# Mutations in a minibinder against dTDP-4-dehydrorhamnose 3,5-epimerase

The target is dTDP-4-dehydrorhamnose 3,5-epimerase.

Target sequence: MMHDVKIKKLKLLPDERGFLMEMLRCDDEVFKDFGQVYITGCARGIAKAWHYHKEQTDNFVCVYGRALVVLCDLRDGSPTYGVSQEFILDAPPLKGEGNMLLQIPALVVHGFTAYECDDARIINIPTLPYKYEKPDEYRYPWNSEEIPYKWPPYVTRGG

Starting binder sequence: MASYRIKNPVLDPYLTEEEKEQVAELERILRESDDPEEREYAFEMLAALYSNAARRWKKKKEERKQ

Co-folded model of the target and the binder:
């Protein structure tokens, strides 16, 4: 596992009406703090990348479609420096290995795209609220040569 | 277990021939092992090899900018 990246396996509980899946509890081992909750979506063929934060920790859960989430470790001194790690996040009612909360530490570069679907939607539960005057959000172009990862060929646009 | 893989074709050219042989064995362990501790160890070793490659890649980029 990339250094300081954590996964909470999510339990999908189906019944005759639909399903329930808890995402994050304040008594979870992975819980650090609560800042806000928001939803973000990405269409097929586009990457939402590259982002990193200096202070906040992100908690990603896929809630529609399937997402390819990519983490790139460019933290100087990290034991996993230079590693790019792919994660497939699955939304309910699909049950499988991709039902997860992916915790992304500060300074880890990340992005996502839809995976084998037209639209992927992620709930993020960061540890800090968005600071509109001075956001804790830093970027590289989605196709930057500063990032040692190459998106799959079907991804032709981004930002 | 979450679907995991290190996929970094940008860095593959910066592995030494010995490192490429080690990567192949570590990737085999990650595919085939049922032991979580063995898989975690294999990932740590694999990450170290790609970290070496990343440092060579970054050094080469800096030389090209001079």
């Amino acid at each position: 596992m990339m250094h300081d990246v954590k996964i909470k396996k999510l339990k999908l509980l189906p019944d005759e009406r639909g399903f329930l899946m808890e995402m994050l509890r304040c008594d979870d081992e992975v819980f650090k703090d609560f800042g806000q909750v928001y939803i973000t979506g990405c269409a097929r063929g586009i990457a939402k990348a590259w982002h990193y934060h200096k202070e906040q920790t992100d908690n990603f859960v896929c809630v529609y479609g399937r997402a390819l989430v990519v983490l790139c470790d460019l933290r100087d001194g990290s034991p996993t420096y230079g590693v790019s790690q792919e994660f497939i996040l699955d939304a309910p009612p699909l049950k499988g290995e991709g039902n997860m909360l992916l915790q992304i530490p500060a300074l880890v570069v990340h992005g996502f795209t839809a995976y084998e679907c037209d639209d992927a939607r992620i709930i993020n539960i960061p540890t800090l609220p968005y600071k509109y005057e001075k956001p804790d959000e830093y970027r590289y172009p989605w196709n930057s040569e500063e990032i040692p990862y190459k998106w799959p060929p079907y991804v032709t646009r981004g930002g | 277990m979450a679907s995991y893989r290190i996929k970094n074709p940008v860095l593959d050219p910066y592995l030494t021939e010995e490192e490429k042989e080690q990567v192949a064995e570590l990737e085999r362990i990650l595919r085939e092992s049922d032991d979580p501790e063995e898989r975690e160890y294999a990932f740590e070793m694999l990450a170290a090899l790609y970290s070496n490659a990343a440092r060579r890649w970054k050094k080469k980029k800096e030389e090209r900018k001079q």

All structures and changes in binding reported here are computed, not measured.

## Round 1: p.Lys7Val

Binder loop residue Lys7 forms a backbone hydrogen bond with target Ser84 and lies against target Glu86. Relative to the parent sequence, p.Lys7Val does not appreciably alter the predicted association. Valine keeps neither contact, which suggests that they contribute little. The mutation is not retained.

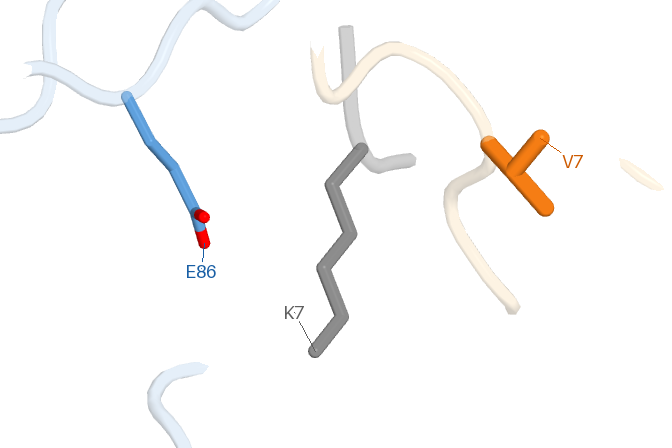
The p.Lys7Val site beside target Glu86, with the old side chain gray, the new one orange and the target blue. Each close-up shows one of several predicted models, with close polar atoms joined by dashes; only those that persist from model to model count as bonds in the text.

## Round 2: p.Lys7Val, p.Glu44Asp and p.Ala54Gly

The same loop mutation joins two in helix 2, where Glu44 has no stable partner and Ala54 rests on target Tyr81 and Gly82. With all three, the binder is expected to bind more tightly, and it becomes the parent sequence.

Val7 and Gly54 only graze the target, but Asp44 hydrogen-bonds to the backbone of target Met1, and binder Ser51 gains contacts with target Pro79 and Thr80. The shorter acid may place its carboxylate better, although its effect is not isolated.

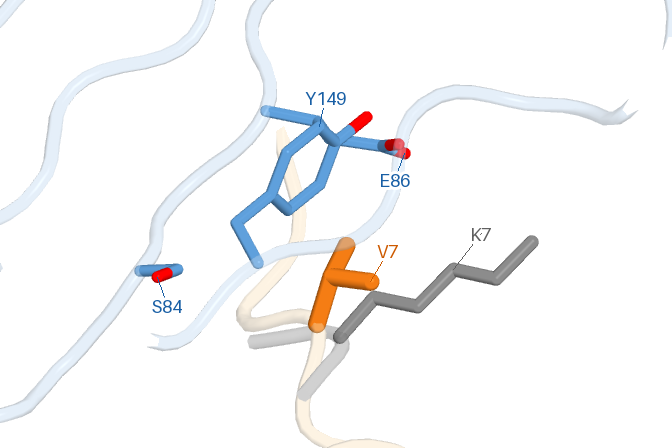
The p.Lys7Val site with target Ser84, Glu86 and Tyr149.

## Round 3: p.Tyr4Phe, p.Asp44Leu and p.Ala47Pro

Binder loop residue Tyr4 contacts target Met1, Ile7 and Phe87. In helix 2, Asp44 bonds to target Met1, while Ala47 skims target Met1, Thr80 and Val83. Introduced together, the mutations severely compromise predicted affinity and are discarded.

Pro47 sits closer to the target, but Phe4 loses target Ile7 and Leu44 loses the hydrogen bond. These losses, or distortion of the helix by proline, could be responsible.

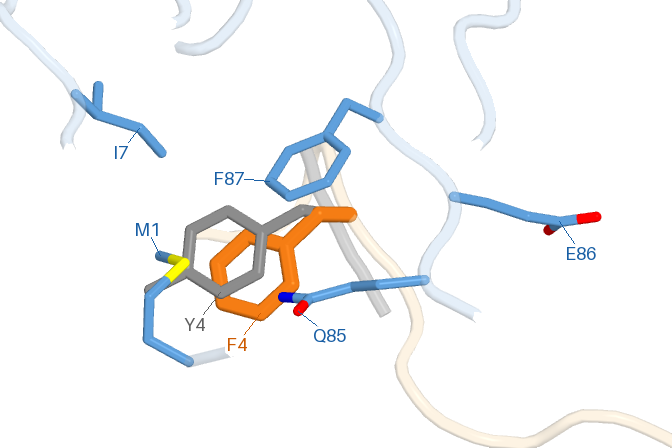
The p.Tyr4Phe site with target Met1, Ile7 and Phe87.

## Round 4: p.Ser51Met

Ser51, in binder helix 2, hydrogen-bonds to the backbone of target Pro79 and Tyr81 and rests against target Thr80. As far as predicted binding goes, p.Ser51Met is highly detrimental, so serine stays. No reliable model of the complex emerges. Methionine lacks the hydroxyl and is probably too large to fit against this target loop.

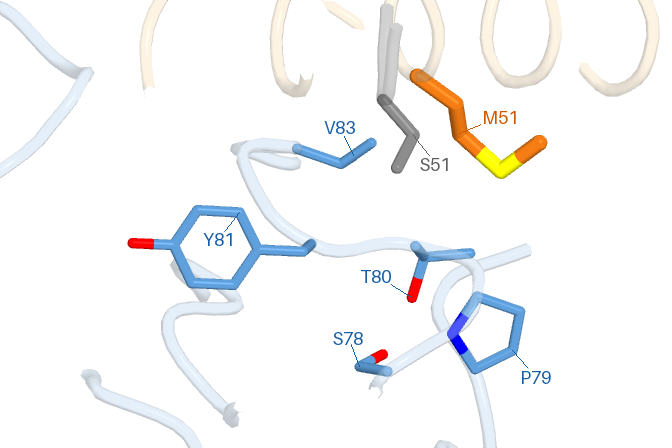
The p.Ser51Met site with target Pro79, Thr80 and Tyr81.

## Round 5: p.Pro36Glu, p.Lys60Glu and p.Lys61Arg

In binder helix 2, Pro36 and Lys60 make no lasting target contact, whereas Lys61 bonds to the backbone of target Glu145 and forms a salt bridge with target Glu146. As a result of these mutations, predicted affinity is gained, and all three are carried forward.

Arg61 keeps the hydrogen bond and lies along target Glu145 without the salt bridge. Neither new glutamate engages the target, so the contacts do not readily explain the gain.

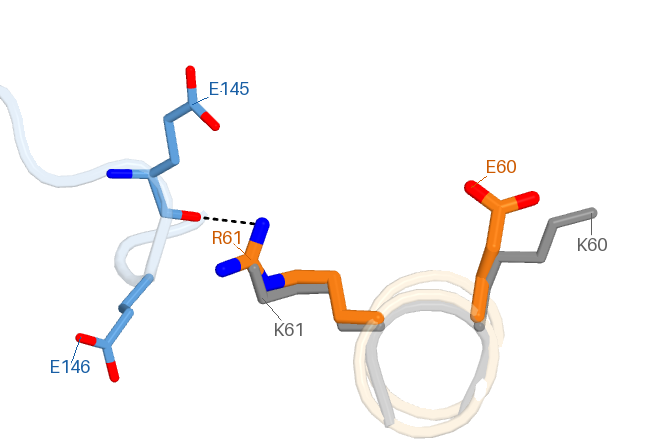
The p.Lys61Arg and p.Lys60Glu sites with target Glu145 and Glu146.

## Round 6: p.Leu11Tyr, p.Ala47Leu and p.Arg61Asn

Binder loop residue Leu11 contacts target Pro148, Ala47 brushes target Thr80 and Val83, and Arg61 holds target Glu145. Relative to the parent sequence, the mutations greatly weaken the modelled association and are dropped.

Tyr11 adds a hydrogen bond to the backbone of target Gly82, and Leu47 presses on target Met1, Thr80 and Val83. However, Asn61 disengages and binder Ile6 leaves target Val83. The added bulk may disturb the fit, and asparagine may be too short to reach.

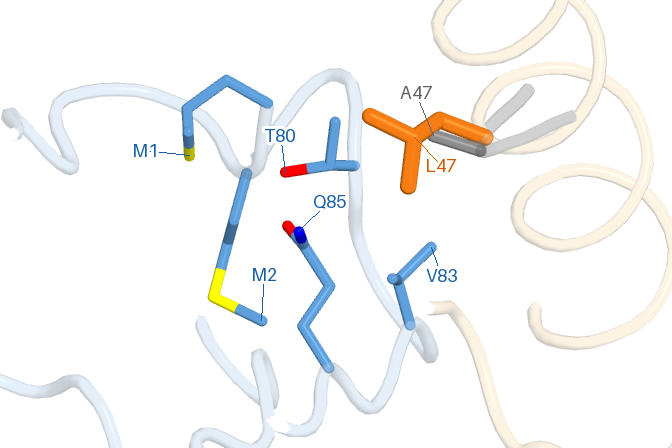
The p.Ala47Leu site with target Met1, Thr80 and Val83.

## Round 7: p.Asp44Gly

Binder Asp44 hydrogen-bonds to the backbone of target Met1. With p.Asp44Gly alone, the binder is expected to bind much less tightly, so aspartate remains. Gly44 has no stable contact, and a new salt bridge from binder Arg61 to target Glu146 does not compensate. The lost bond probably matters, consistent with rounds 2 and 3, although glycine may also loosen the helix.

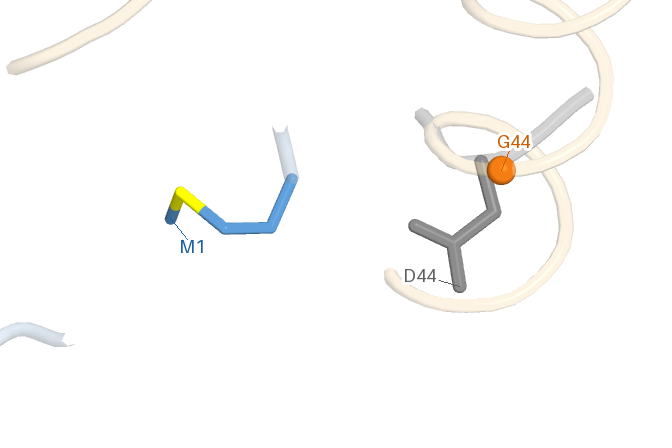
The p.Asp44Gly site with target Met1.

## Round 8: p.Ile6Ser

Binder loop residue Ile6 sits on target Val83. Introduced into the binder, p.Ile6Ser roughly conserves predicted affinity and is not adopted. That contact disappears, along with some packing by binder Tyr4 and Leu11. New hydrogen bonds from binder Ser3 and Arg5 to target Gly98 and Tyr115, respectively, may offset the loss.

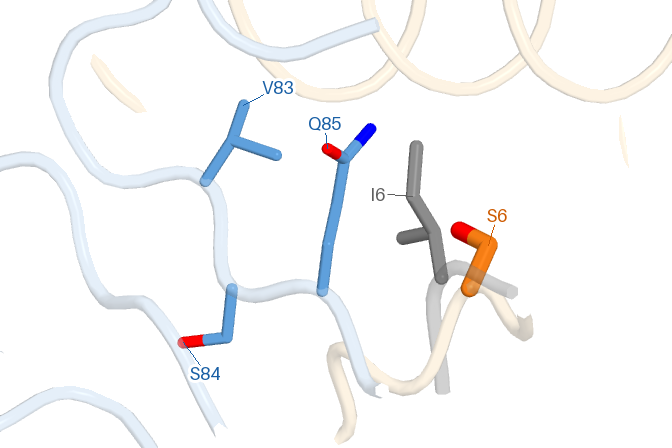
The p.Ile6Ser site with target Val83, Ser84 and Gln85.

## Round 9: p.Ser3Met, p.Val10Lys and p.Trp57Glu

In the binder loop, Ser3 bonds to target Ile88 and Glu97, and Val10 contacts target Pro148 and Tyr149. Trp57 in helix 2 covers target Glu146 and Pro148. For predicted binding, the combination is strongly detrimental and is rejected.

Met3 keeps the backbone bond to target Ile88, and Lys10 gains polar contacts, including a salt bridge to target Glu145. Glu57 detaches. Replacing an aromatic ring with negative charge near target glutamates is one plausible cause.

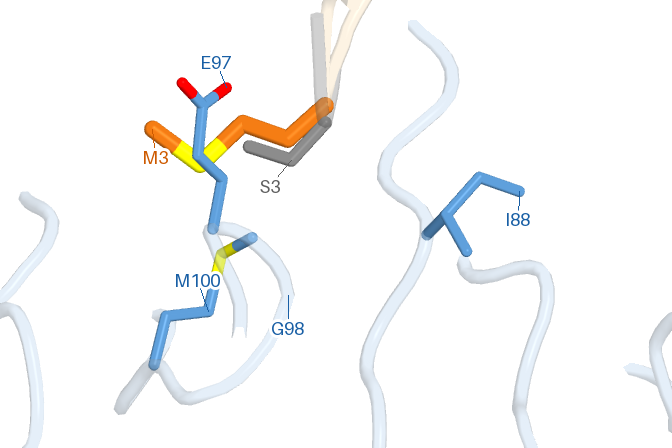
The p.Ser3Met site with target Ile88, Glu97, Gly98 and Met100.

## Round 10: p.Trp57Met

Binder Trp57, which lies over target Glu146 and Pro148, now changes alone. As a result of p.Trp57Met, much of the predicted affinity is lost, and tryptophan is kept. The mutant cannot be placed on the target with confidence. A flexible hydrophobic chain apparently cannot replace the broad ring against proline.

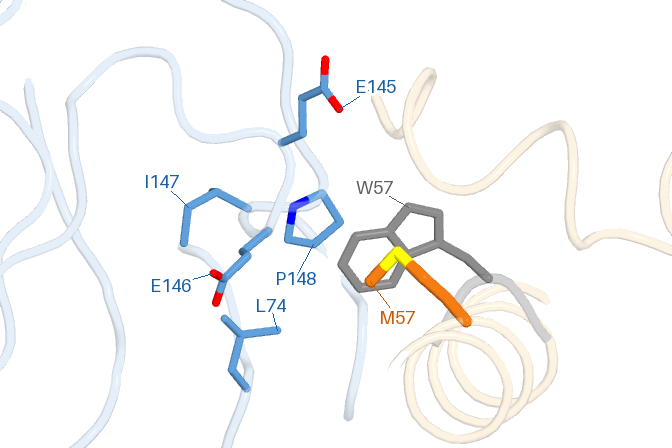
The p.Trp57Met site with target Glu146, Ile147 and Pro148.

## Round 11: p.Ser3Ala

Binder Ser3 pairs its backbone with target Ile88 and both touches and hydrogen-bonds to target Glu97. Relative to the parent sequence, p.Ser3Ala strengthens the predicted association and is carried forward. Ala3 retains the pairing and packing but loses the bond to target Glu97. The hydroxyl thus seems dispensable, though no new contact accounts for the improvement.

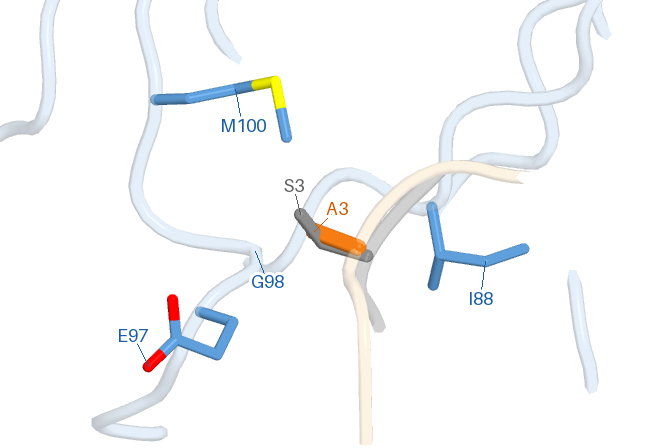
The p.Ser3Ala site with target Ile88, Glu97, Gly98 and Met100.

## Round 12: p.Arg39Gln

Arg39, in binder helix 2, has no persistent target contact. With p.Arg39Gln, the binder is expected to bind less tightly, so arginine stays. Gln39 also lacks a partner, leaving the result unexplained by contacts. Longer-range electrostatics may be involved.

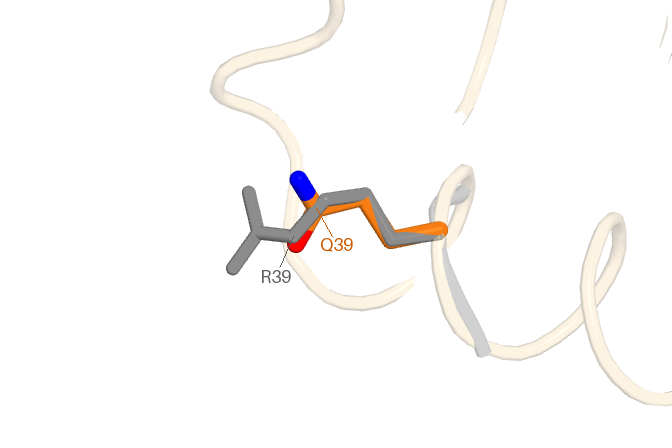
The p.Arg39Gln site, with no target residue near enough to draw.

## Round 13: p.Phe43Val, p.Ala48Val and p.Lys59Ala

In binder helix 2, Phe43 lies against target Met1 and Gln85, while Ala48 and Lys59 do not engage the target. Introduced together, the mutations compromise computed affinity and are not kept. Val43 scarcely reaches either partner, and the other two positions remain unengaged. Lost aromatic packing is a likely but unisolated cause.

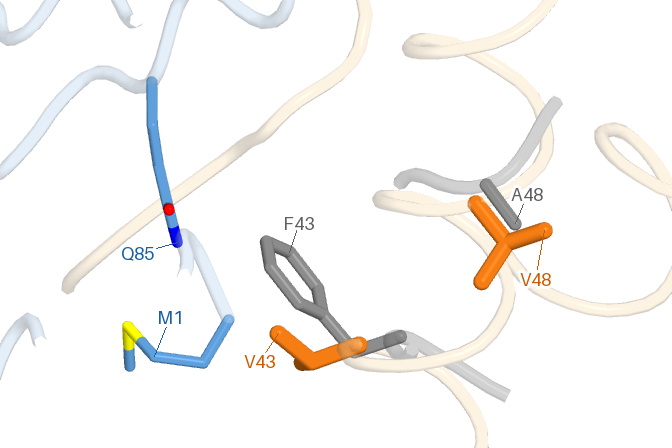
The p.Phe43Val and p.Ala48Val sites with target Met1 and Gln85.

## Round 14: p.Phe43Val, p.Met45Gln and p.Ala48Val

Binder Phe43 and Ala48 change again, now with Met45, another helix 2 residue without a stable target partner. In terms of predicted binding, this set is highly detrimental and is discarded. Val43 again only grazes target Met1 and Gln85, while Gln45 and Val48 stay clear. Gains elsewhere, including a salt bridge from binder Arg39 to target Glu97, appear insufficient to compensate.

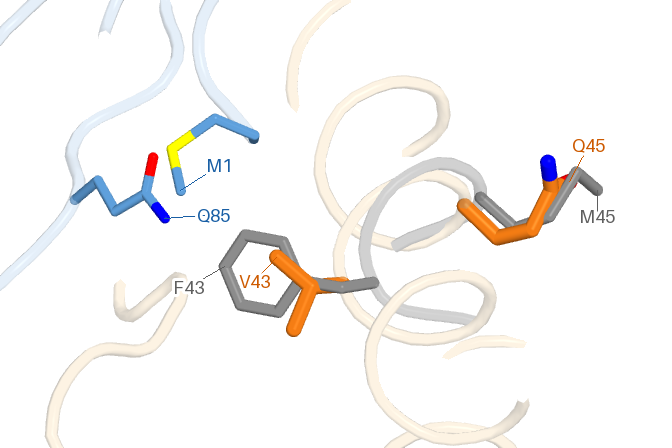
The p.Phe43Val and p.Met45Gln sites with target Met1 and Gln85.

## Round 15: p.Asn8Gly, p.Arg39Gln and p.Ala48Val

Of these binder residues, only Asn8 in the loop engages the target, bonding to the backbone of its Pro148. As a result of the mutations, predicted affinity is essentially neither gained nor lost, and the parent sequence stands.

None of the new residues holds the target, but binder Val7 gains a backbone bond with target Ser84 and joins binder Arg5 against target Glu86. This loop adjustment may offset the cost of p.Arg39Gln seen in round 12.

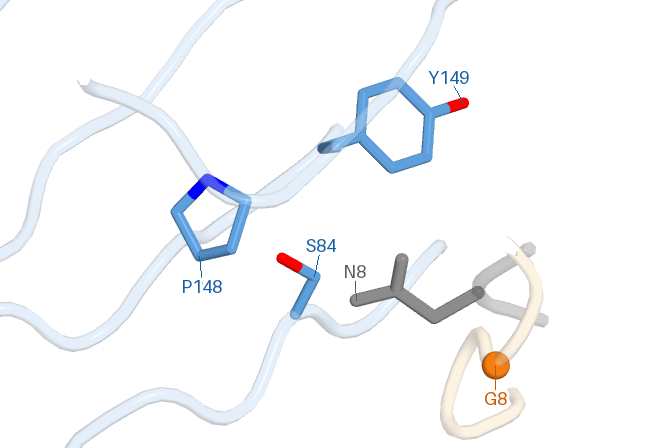
The p.Asn8Gly site with target Ser84, Pro148 and Tyr149.

## Round 16: p.Ala3Gln, p.Lys58Val and p.Arg61Asn

Binder Ala3 contacts target Ile88 and Glu97. In helix 2, Lys58 lies on target Tyr81 and Arg61 bonds to target Glu145. Relative to the parent sequence, the mutations sharply weaken the predicted association and are rejected. The bound arrangement is too uncertain to assign contacts. Round 6 also includes p.Arg61Asn, but neither round isolates it.

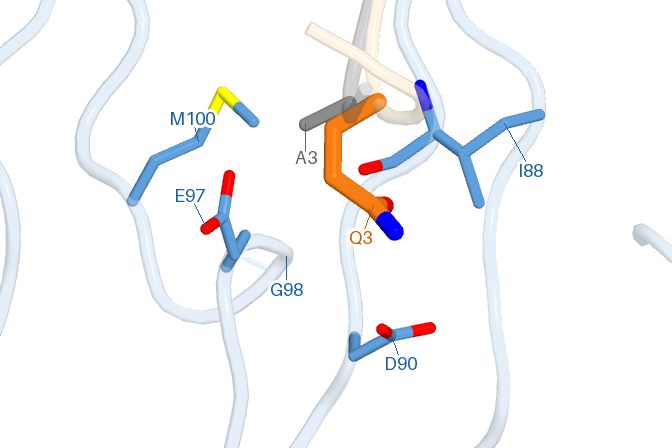
The p.Ala3Gln site with target Ile88, Asp90 and Glu97.

## Round 17: p.Phe43Val

Binder Phe43, which rests on target Met1 and Gln85, now changes alone. With p.Phe43Val, the binder is expected to bind far less tightly, so phenylalanine remains. Val43 makes only marginal contact, and binder Arg55 loses its bond to the backbone of target Ser78. Valine is probably too short to replace the ring, consistent with rounds 13 and 14.

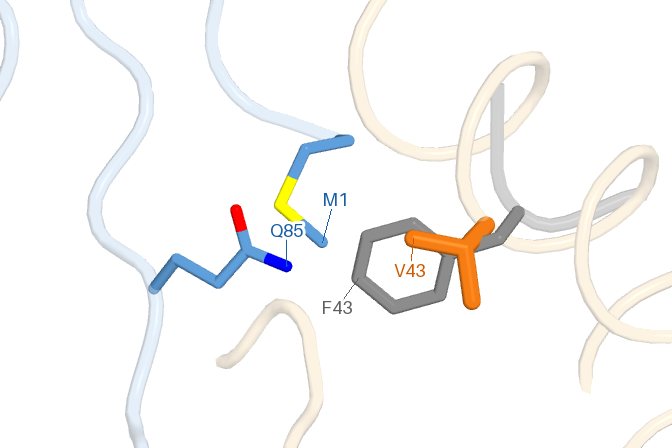
The p.Phe43Val site with target Met1 and Gln85.

## Round 18: p.Lys65Arg

Lys65, near the end of binder helix 2, brushes target Glu146. Introduced into the binder, p.Lys65Arg leaves predicted affinity largely conserved and is not adopted. Arg65 forms no lasting contact, suggesting that the position is peripheral.

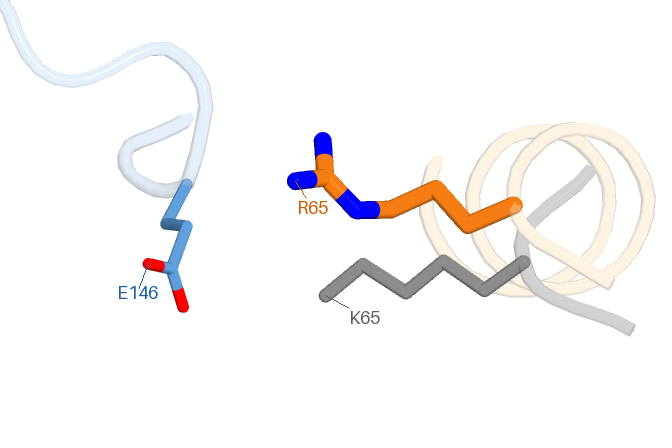
The p.Lys65Arg site with target Glu146.

## The resulting design and the target's preferences

The best design comes from round 11 and carries p.Ser3Ala, p.Lys7Val, p.Pro36Glu, p.Glu44Asp, p.Ala54Gly, p.Lys60Glu and p.Lys61Arg. Its interface is modelled with confidence, and it is predicted to bind far better than the starting binder.

Final sequence: MAAYRIVNPVLDPYLTEEEKEQVAELERILRESDDEEEREYAFDMLAALYSNAGRRWKKEREERKQ

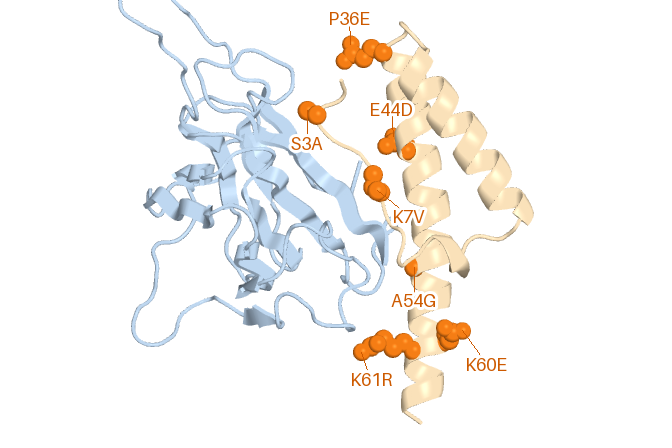
The final complex, with the target pale blue, the binder pale orange and side chains that differ from the start as orange spheres.

The predictions most clearly favor four residues in binder helix 2. Two are aromatic: Phe43 against target Met1 and Gln85, and Trp57 over target Glu146 and Pro148. Two are short and polar and bond to the target backbone: Asp44 at target Met1, and Ser51 at target Pro79 and Tyr81. Arginine is also preferred at binder position 39 and, less certainly, at 61.

In the binder loop, the favored design pairs its backbone with target Glu86 and Ile88, has a small alanine at position 3, and sets Tyr4 against target Phe87 and Val10 and Leu11 against target Pro148. Binder positions 6, 7, 8 and 65 appear more tolerant.

The predictions argue against removing either aromatic anchor, enlarging binder Ser51 or giving up the Asp44 hydrogen bond. Added salt bridges or hydrogen bonds elsewhere do not reliably make up for such losses.